Substitutions in a nanobody against a DUF4259 protein

The target was a DUF4259 domain-containing protein from the bacterial order Alteromonadales, and the sequence used may be just one domain of it.

Target sequence: MGAWGIGNFDNDSAGDWTYELGESSDLTVIENAINAVFEDDYIDSDIGCEALAAIDTLARVKGNFGKKDSYTENVDEWVSKYNFEPPKELIENAVKAAKAILGDQSELSDIWRATEYFDAWRIEVESVIERVGA

The binder was a nanobody (VHH) of 120 residues.

Starting sequence: QVQLQESGGGLVQPGGSLRLSCAASGSISSRVASGWYRQAPGKQREQVATILRSQKTHYADSVKGRFTISRDNAKNTVYLQMNSLKPEDTAVYYCNALTLQTRGYLEDSWGQGTQVTVSS

Folding the sequences together gives this model.
């Protein structure tokens, strides 16, 4: 997974996921990415990256936007097309998934912990937990 | 900045073993993770095994208990010991390294791949 920043859309896995989202007209693509976090005890880094992009998108569906830039354009456009009311259970699962990705059974967490950018990355994930849960 | 060269692939009977090697050169002190991926014809590339700078290792469910990733820091080489090989392990195996660049960029480096064929 190539990454050029610590943001939820600053990596190749998230970018690929946003193209899949763009072909969808419901919440299924978001639900699938979040649910994939719970399929195994250890969270693969690509699954972690896709889930964080989906969780951030869900926060934007609720109107709780984070940073807007060229990497969020497709997501922000998708969000503007639809007026979804995310189920409460999906929001709860999104929060649980993001917390699991921060945990000690997460390849993505292990990768960032090996760098000087871990604290900045953790703050970004904690921010999306607040935004999606708000 | 990291160059990777795989070796050790080949043809093996089911139940056999192979050891893949991945020699690294270049900016190897910036590596945060090394690993093996594989791609069978008509399938997407999949993660097989990863070893982090911390020595923590992870495996795909399909290879747990049969494959072991290890690293020899003196030789700058990552190994994949593959035991109890099955026909479904047939694939091109790619070595990967994840390196930290400036400003928090994580960059993948890939070898050219080595063929593993398990004939039944």
């Amino acid at each position: 997974m190539g990454a050029w920043g610590i943001g939820n859309f600053d990596n190749d896995s998230a970018g690929d996921w946003t193209y899949e989202l763009g072909e969808s007209s419901d919440l299924t693509v978001i639900e699938n990415a979040i649910n994939a976090v719970f399929e195994d005890d250890y969270i693969d880094s690509d699954i972690g990256c896709e889930a964080l992009a989906a969780i951030d998108t869900l926060a934007r569906v609720k109107g709780n936007f984070g940073k807007k830039d060229s990497y969020t354009e497709n997501v922000d456009e998708w969000v503007s097309k639809y007026n979804f009311e995310p189920p409460k259970e999906l929001i709860e699962n999104a929060v649980k998934a993001a917390k699991a990705i921060l945990g000690d059974q997460s390849e993505l967490s292990d990768i960032w912990r090996a760098t000087e950018y871990f604290d900045a990355w953790r703050i970004e994930v904690e921010s999306v937990i607040e935004r999606v849960g708000a | 900045q990291v160059q990777l060269q795989e070796s050790g692939g080949g043809l093996v009977q089911p139940g056999g073993s192979l050891r893949l090697s991945c020699a690294a050169s270049g900016s190897i002190s910036s590596r945060v993770a090394s690993g093996w991926y594989r791609q069978a014809p008509g399938k997407q590339r999949e993660q097989v095994a990863t070893i982090l700078r911390s020595q923590k290792t992870h495996y795909a469910d399909s290879v747990k208990g049969r494959f072991t990733i290890s690293r020899d820091n003196a030789k700058n080489t990552v190994y994949l010991q593959m035991n109890s090989l099955k026909p479904e392990d047939t694939a091109v195996y790619y070595c990967n390294a994840l390196t930290l660049q400036t400003r928090g960029y994580l960059e993948d480096s890939w070898g050219q791949g080595t063929q593993v064929t398990v004939s039944s």

The site on the target brought together the N-terminal loop from M1 to I6, the loop residue Y42, and a largely helical stretch from D104 to Y117. Numbering runs sequentially along each chain and follows no antibody scheme, and all substitutions are in the binder.

Every structure and binding effect described here was computed, and none was measured. Each variant was made from, and compared with, the best design up to that point, called the reference. The first reference was the starting nanobody, which the model could not place reliably on the target.

1. S54->N exchanged a CDR2 hydroxyl for a somewhat larger amide. With the reference unplaced, the serine had no assignable partners. Per the model, binding moved neither up nor down, and the reference stayed. The variant also lacked a dependable pose, so swapping one small polar group for another apparently provided no anchor.

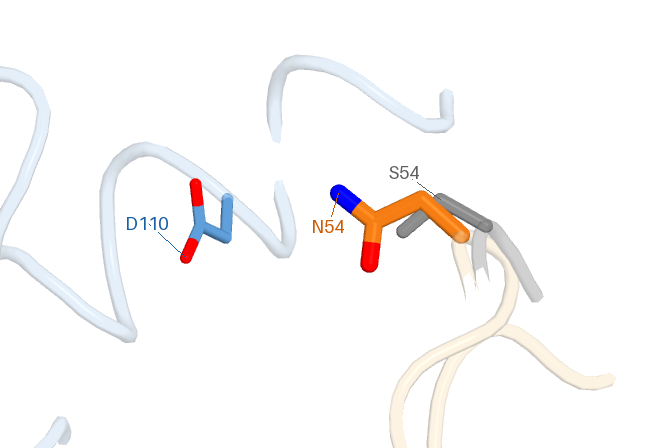
S54->N near target D110, with the old side chain in gray, the new one in orange and target residues in blue. Throughout, dashed lines are the polar contacts of just the one model drawn; the text follows the consensus of the predictions, so the two can differ.

2. K56->Y replaced a flexible, positively charged CDR2 side chain, whose contacts were unknown, with a neutral aromatic one. Against the target, this variant was predicted to perform worse than the reference. It did not settle into a pose. The target is rich in acidic residues, so losing a positive charge may have been the cost.

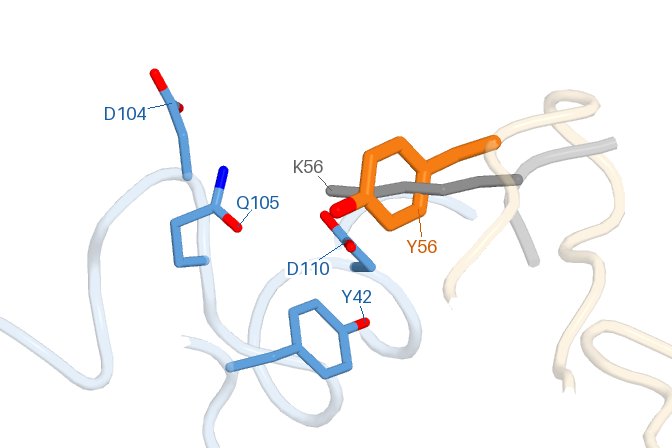
K56->Y with target Y42, D104, Q105 and D110.

3. L52->I in CDR2 came together with L106->A and D108->G in CDR3, reshaping one leucine, truncating another and removing a carboxylate. None of the old residues had defined contacts. This binder was expected to bind more weakly than the reference. Its placement remained uncertain, and the loss could not be assigned to any one substitution.

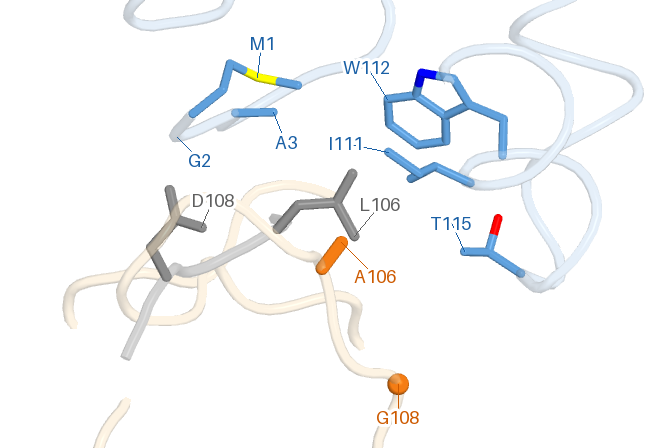
L106->A and D108->G with target M1, G2, A3, I111, W112 and T115.

4. Y105->R put a long cationic side chain in place of a CDR3 tyrosine with no established partner. Introducing it left predicted binding intact, and the reference was kept. No clear binding mode emerged, which suggested that extra positive charge here was not enough to orient the nanobody.

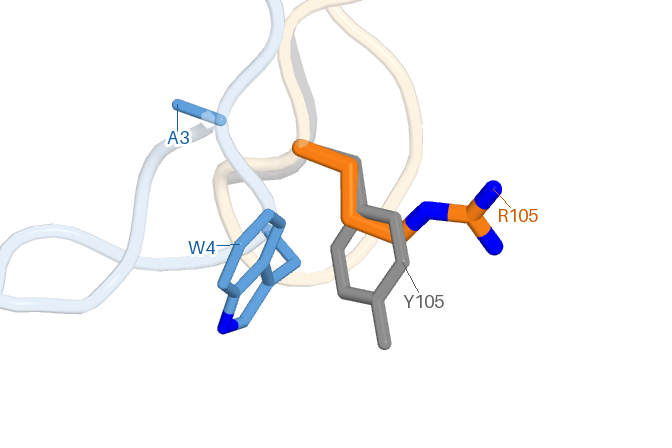
Y105->R beside target A3 and W4.

5. D108->T turned a CDR3 aspartate, likewise without known contacts, into a neutral, branched residue. For this variant, computed binding was lower. The complex was still poorly defined and offered no structural explanation, but the single substitution did show a preference for aspartate over threonine.

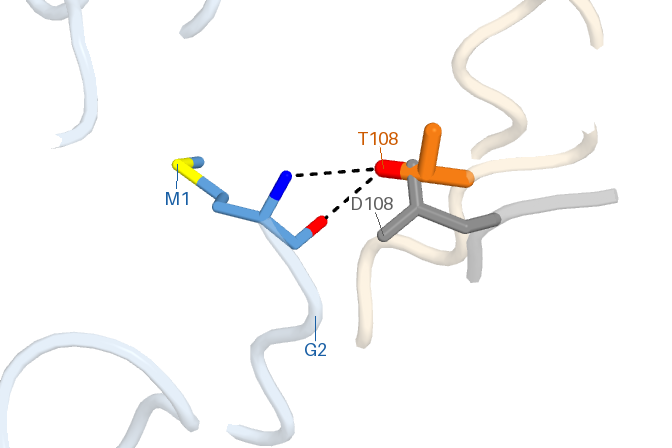
D108->T beside target M1 and G2.

6. R103->H shortened a CDR3 side chain and removed most of its charge. The arginine's surroundings could not be specified. Modelled binding stayed about level, so the substitution was not adopted. The histidine did graze target W4 and Y117, but such marginal contact seemed to add little.

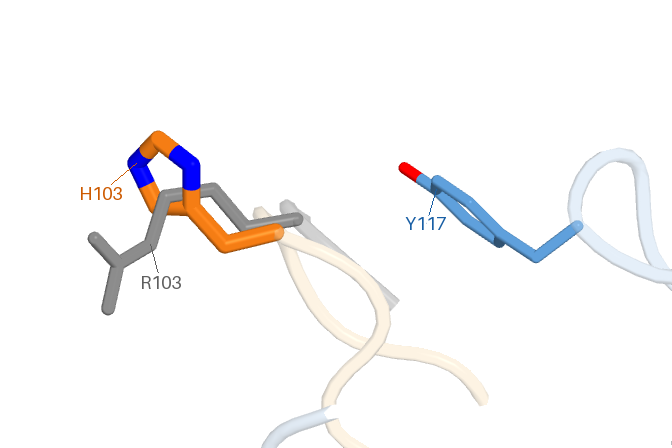
R103->H next to target Y117.

7. L52->I, G104->Y and L106->T were combined, adding a large ring to CDR3 and making a nearby leucine smaller and more polar. The reference offered no trustworthy contacts for these positions. The variant fared worse in the prediction. It too had no reliable pose, so the effect of the added bulk could not be separated from that of the two leucine replacements.

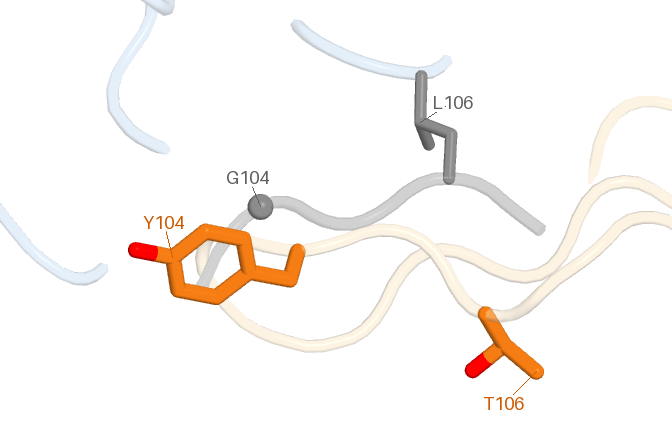
L106->T and G104->Y, with the old binder laid onto the new pose and no target residue near enough to draw.

8. K56->Q kept a long polar side chain in CDR2 but removed its charge, with the lysine's partners still undetermined. The model had this binder binding more weakly than the reference, again without a firm placement. Since both tyrosine and glutamine had fallen short, the positive charge was the likeliest thing missing.

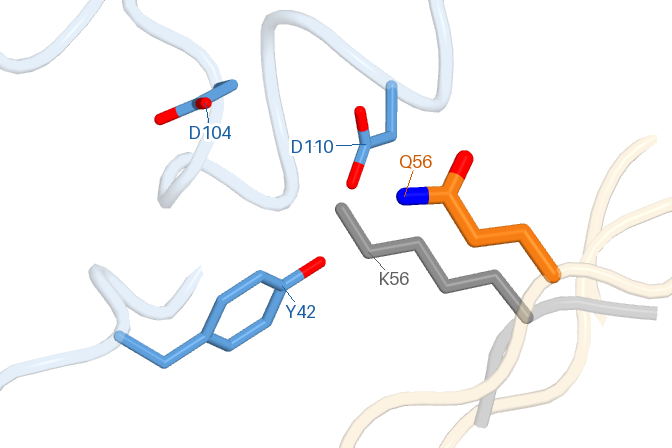
K56->Q with target Y42, D104 and D110.

9. H58->F replaced a CDR2 imidazole, for which no contacts could be read, with a nonpolar ring. Introducing it lowered predicted binding. The histidine's polarity or smaller size may have mattered, but with neither complex well defined, that remained a guess.

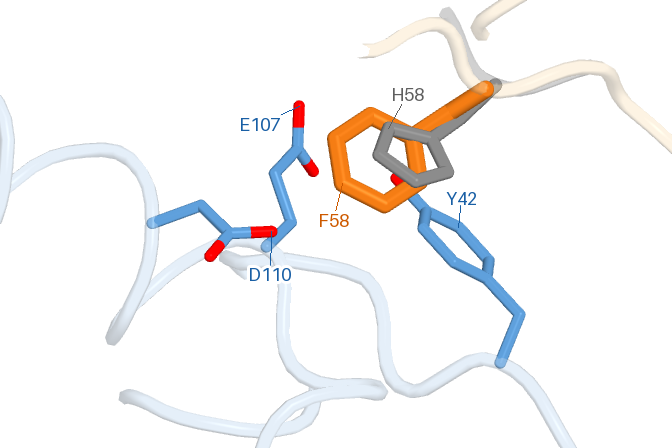
H58->F with target Y42, E107 and D110.

10. Y105->W enlarged the aromatic side chain at this CDR3 position, where the tyrosine still had no defined partner. Computed binding was steady, and the reference did not change. The pose stayed unresolved. Tyrosine, arginine and tryptophan had now behaved alike, suggesting some tolerance among large side chains.

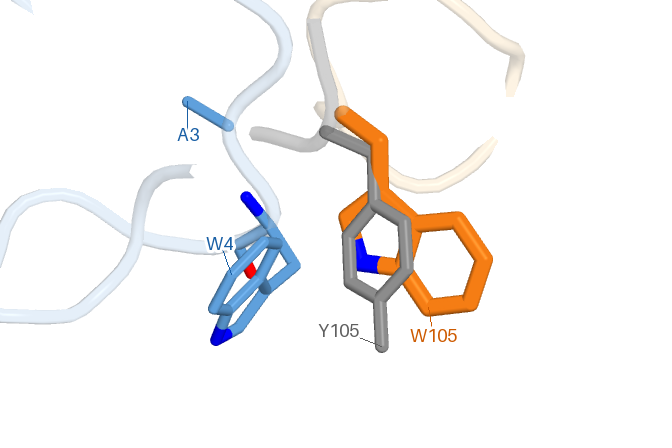
Y105->W beside target A3 and W4.

11. G104->A added a single methyl group to a CDR3 glycine that had no assignable contacts. Per the model, binding moved upward, and this variant became the reference. The nanobody now had a well-defined pose, in which its A104 packed against target G5, W112 and Y117 and made a backbone-to-backbone hydrogen bond with G5. The methyl probably filled a small space beside the two aromatic rings. Alanine also restricts the backbone more than glycine, which may have helped hold CDR3 in a shape that paired with the target's N-terminal loop.

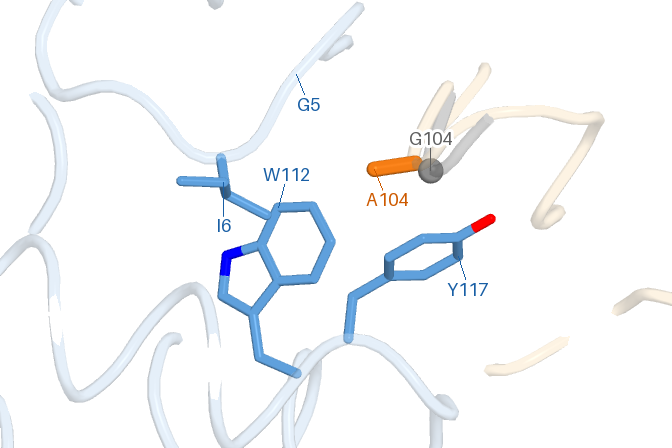
G104->A among target G5, I6, W112 and Y117.

12. L106->T was now tried alone. The CDR3 leucine lay against target M1, A3 and W112, and its backbone was hydrogen-bonded to that of A3. This variant was predicted to perform far worse than the reference, and the defined pose was lost. Threonine is shorter, polar and branched close to the main chain, so it probably could not cover this hydrophobic patch. That fitted the poorer results of variants 3 and 7, which had also shortened this leucine among other changes.

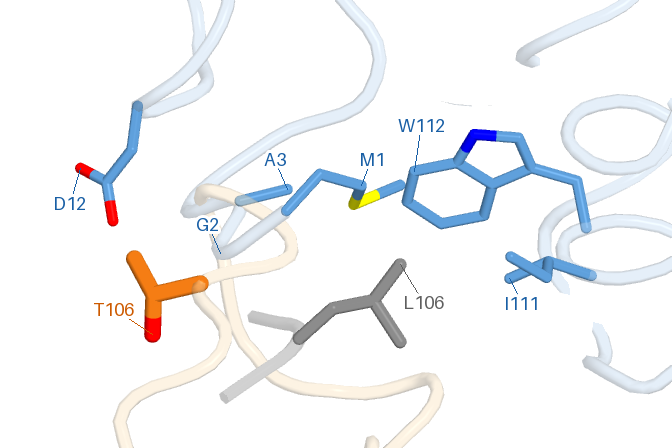
L106->T laid onto the earlier design's pose, with target M1, G2, A3, D12, I111 and W112.

13. R103->V placed a short, branched hydrophobe in CDR3, where the arginine had made a backbone hydrogen bond to target Y117. This binder was expected to bind more weakly than the reference, and it could no longer be placed with confidence. The contacts did not explain this well, since valine has the same backbone groups. As histidine had been tolerated earlier, valine's branching may have disturbed the loop next to the binder's A104.

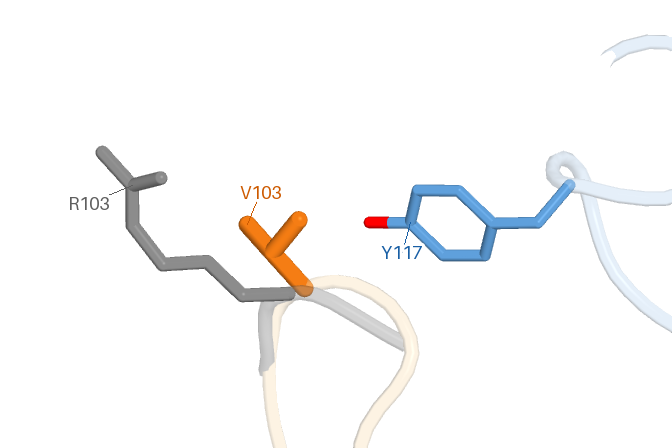
R103->V next to target Y117.

14. L52->R, Y105->V and D108->S changed CDR2 and CDR3 together. The leucine had rested on target D110 and the tyrosine on A3 and W4, while the aspartate lay against target M1 and hydrogen-bonded to the backbone of M1 and G2. Introducing the three sharply lowered predicted binding, and no dependable pose survived. Several parts of the interface had been disturbed at once, so none could be singled out, although replacing the aspartate alone had already been unfavorable.

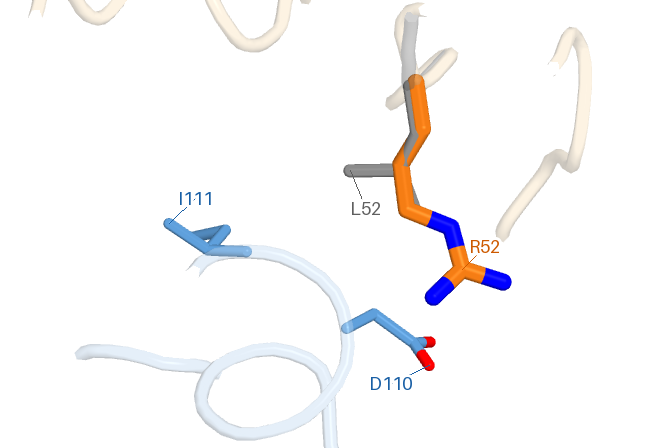
L52->R laid onto the earlier design's pose, with target D110 and I111.

15. L52->F put an aromatic ring in place of the CDR2 leucine that rested on target D110. For this variant, computed binding was much higher, and it became the reference, carrying A104 forward. The phenylalanine kept the contact with D110 and also reached target I111, while the binder's V32 in CDR1 came to pack against target T115. The binder's D61 no longer sat near the like-charged target D40. Hydrogen bonds from binder T50 to target E107 and from binder D108 to the target's G2 backbone were lost. The broad ring probably seated the nanobody better on the helix, with the added packing and reduced repulsion outweighing those bonds.

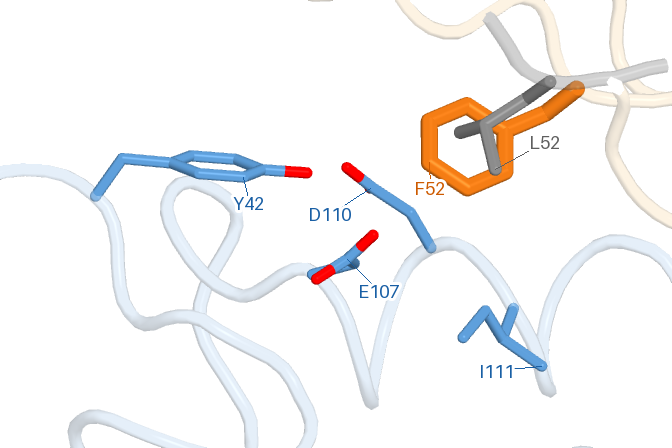
L52->F with target Y42, E107, D110 and I111.

16. S54->N, R103->D and Y105->R were made together. In the reference, the CDR2 serine just brushed target A114, the CDR3 arginine had only glancing contact with W4 and Y117, and the tyrosine packed against W4. Per the model, binding moved upward, and all three substitutions passed into the new reference. The binder's N54 lightly touched target R113 and A114, its D103 grazed W4, G5 and Y117, and its R105 took over the packing on W4. Arginine can lie favorably against a tryptophan ring, but these small contact changes did not account for the gain. S54->N and Y105->R had each been neutral in the starting design, and R103->D was never tried alone, so the credit belonged to the set.

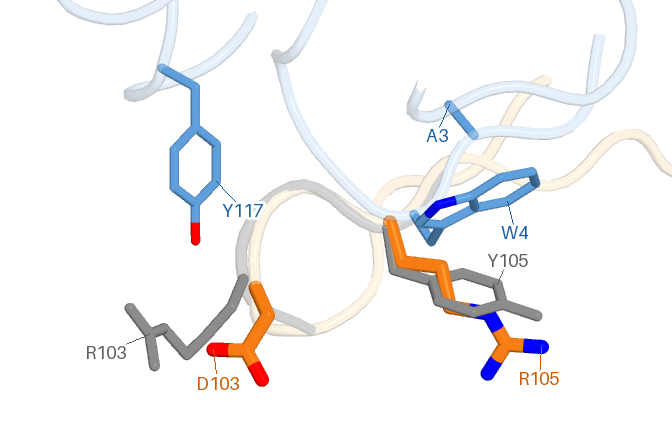
R103->D and Y105->R with target A3, W4 and Y117.

17. L98->I moved the branch point of a CDR3 side chain that packed against target I111. In the prediction, this variant performed on par with the reference and was not carried forward. Isoleucine kept the I111 contact, so either aliphatic shape appeared to serve. Elsewhere, binder Y37 gained a hydrogen bond to target E107, while binder K56 came close to the like-charged target R113, and these effects may have cancelled.

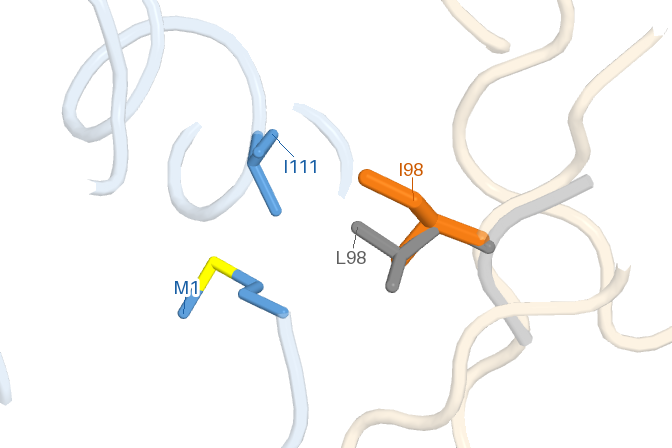
L98->I with target M1 and I111.

18. Q101->L made a polar CDR3 residue hydrophobic, at a position with no persistent contact with the target. This binder was expected to bind about as strongly as the reference, which was retained. The leucine found no lasting partner either, presumably leaving its added hydrophobicity unused.

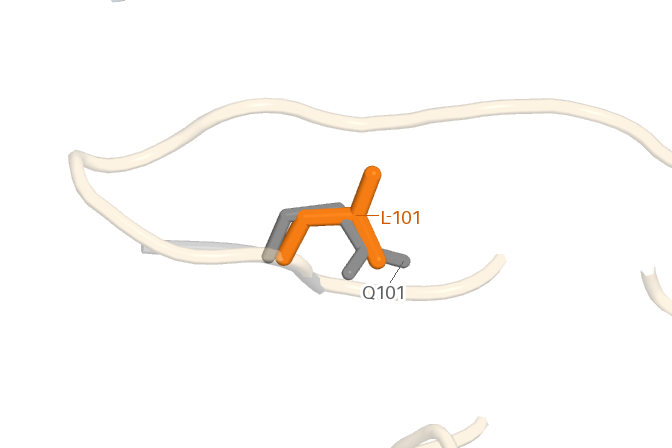
Q101->L, with no target residue near enough to draw.

The best design overall was variant 16, carrying L52->F, S54->N, R103->D, G104->A and Y105->R. It was predicted to bind far better than the starting nanobody, and its interface was modelled with confidence.

Final sequence: QVQLQESGGGLVQPGGSLRLSCAASGSISSRVASGWYRQAPGKQREQVATIFRNQKTHYADSVKGRFTISRDNAKNTVYLQMNSLKPEDTAVYYCNALTLQTDARLEDSWGQGTQVTVSS

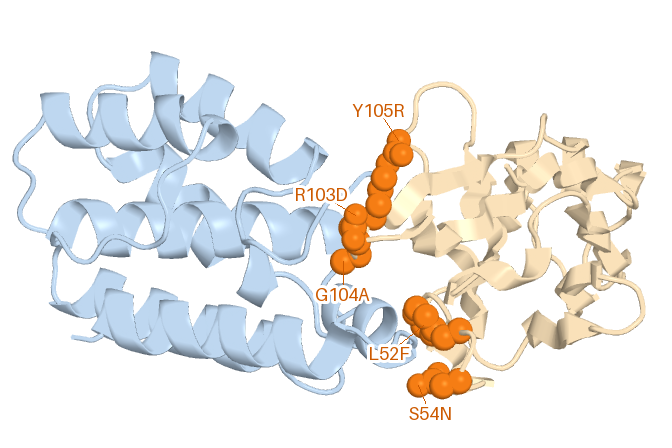
The whole final complex, with the target in pale blue, the binder in pale orange and side chains that differ from the start as orange spheres.

The predictions favored a CDR3 lying closely along the target's N-terminal loop and against W112. That called for alanine over glycine at binder position 104, fitted against target G5, W112 and Y117, and leucine at 106, covering M1, A3 and W112 while its backbone paired with A3. Aspartate was preferred at 108, where it bonded to the backbone of target M1. Position 105 accepted large side chains, with tyrosine or arginine packing on target W4.

Along the helix, the model favored phenylalanine at binder position 52, against target D110 and I111, and leucine or isoleucine at 98, also on I111. It preferred lysine at 56, which in the final complex formed a salt bridge with target D110 and a hydrogen bond to the D104 backbone, and histidine at 58, which packed on target Y42. Binder V32 on target T115, L100 on T115 and Y117, and R53 bonded to the A114 backbone completed the interface, though these three were never varied.

The changes to avoid, by these predictions, were above all a short polar residue at binder position 106, and also neutral replacements for K56, phenylalanine at 58, threonine at 108 and valine at 103. Added hydrophobicity at 101, which made no lasting contact with the target, brought no predicted benefit.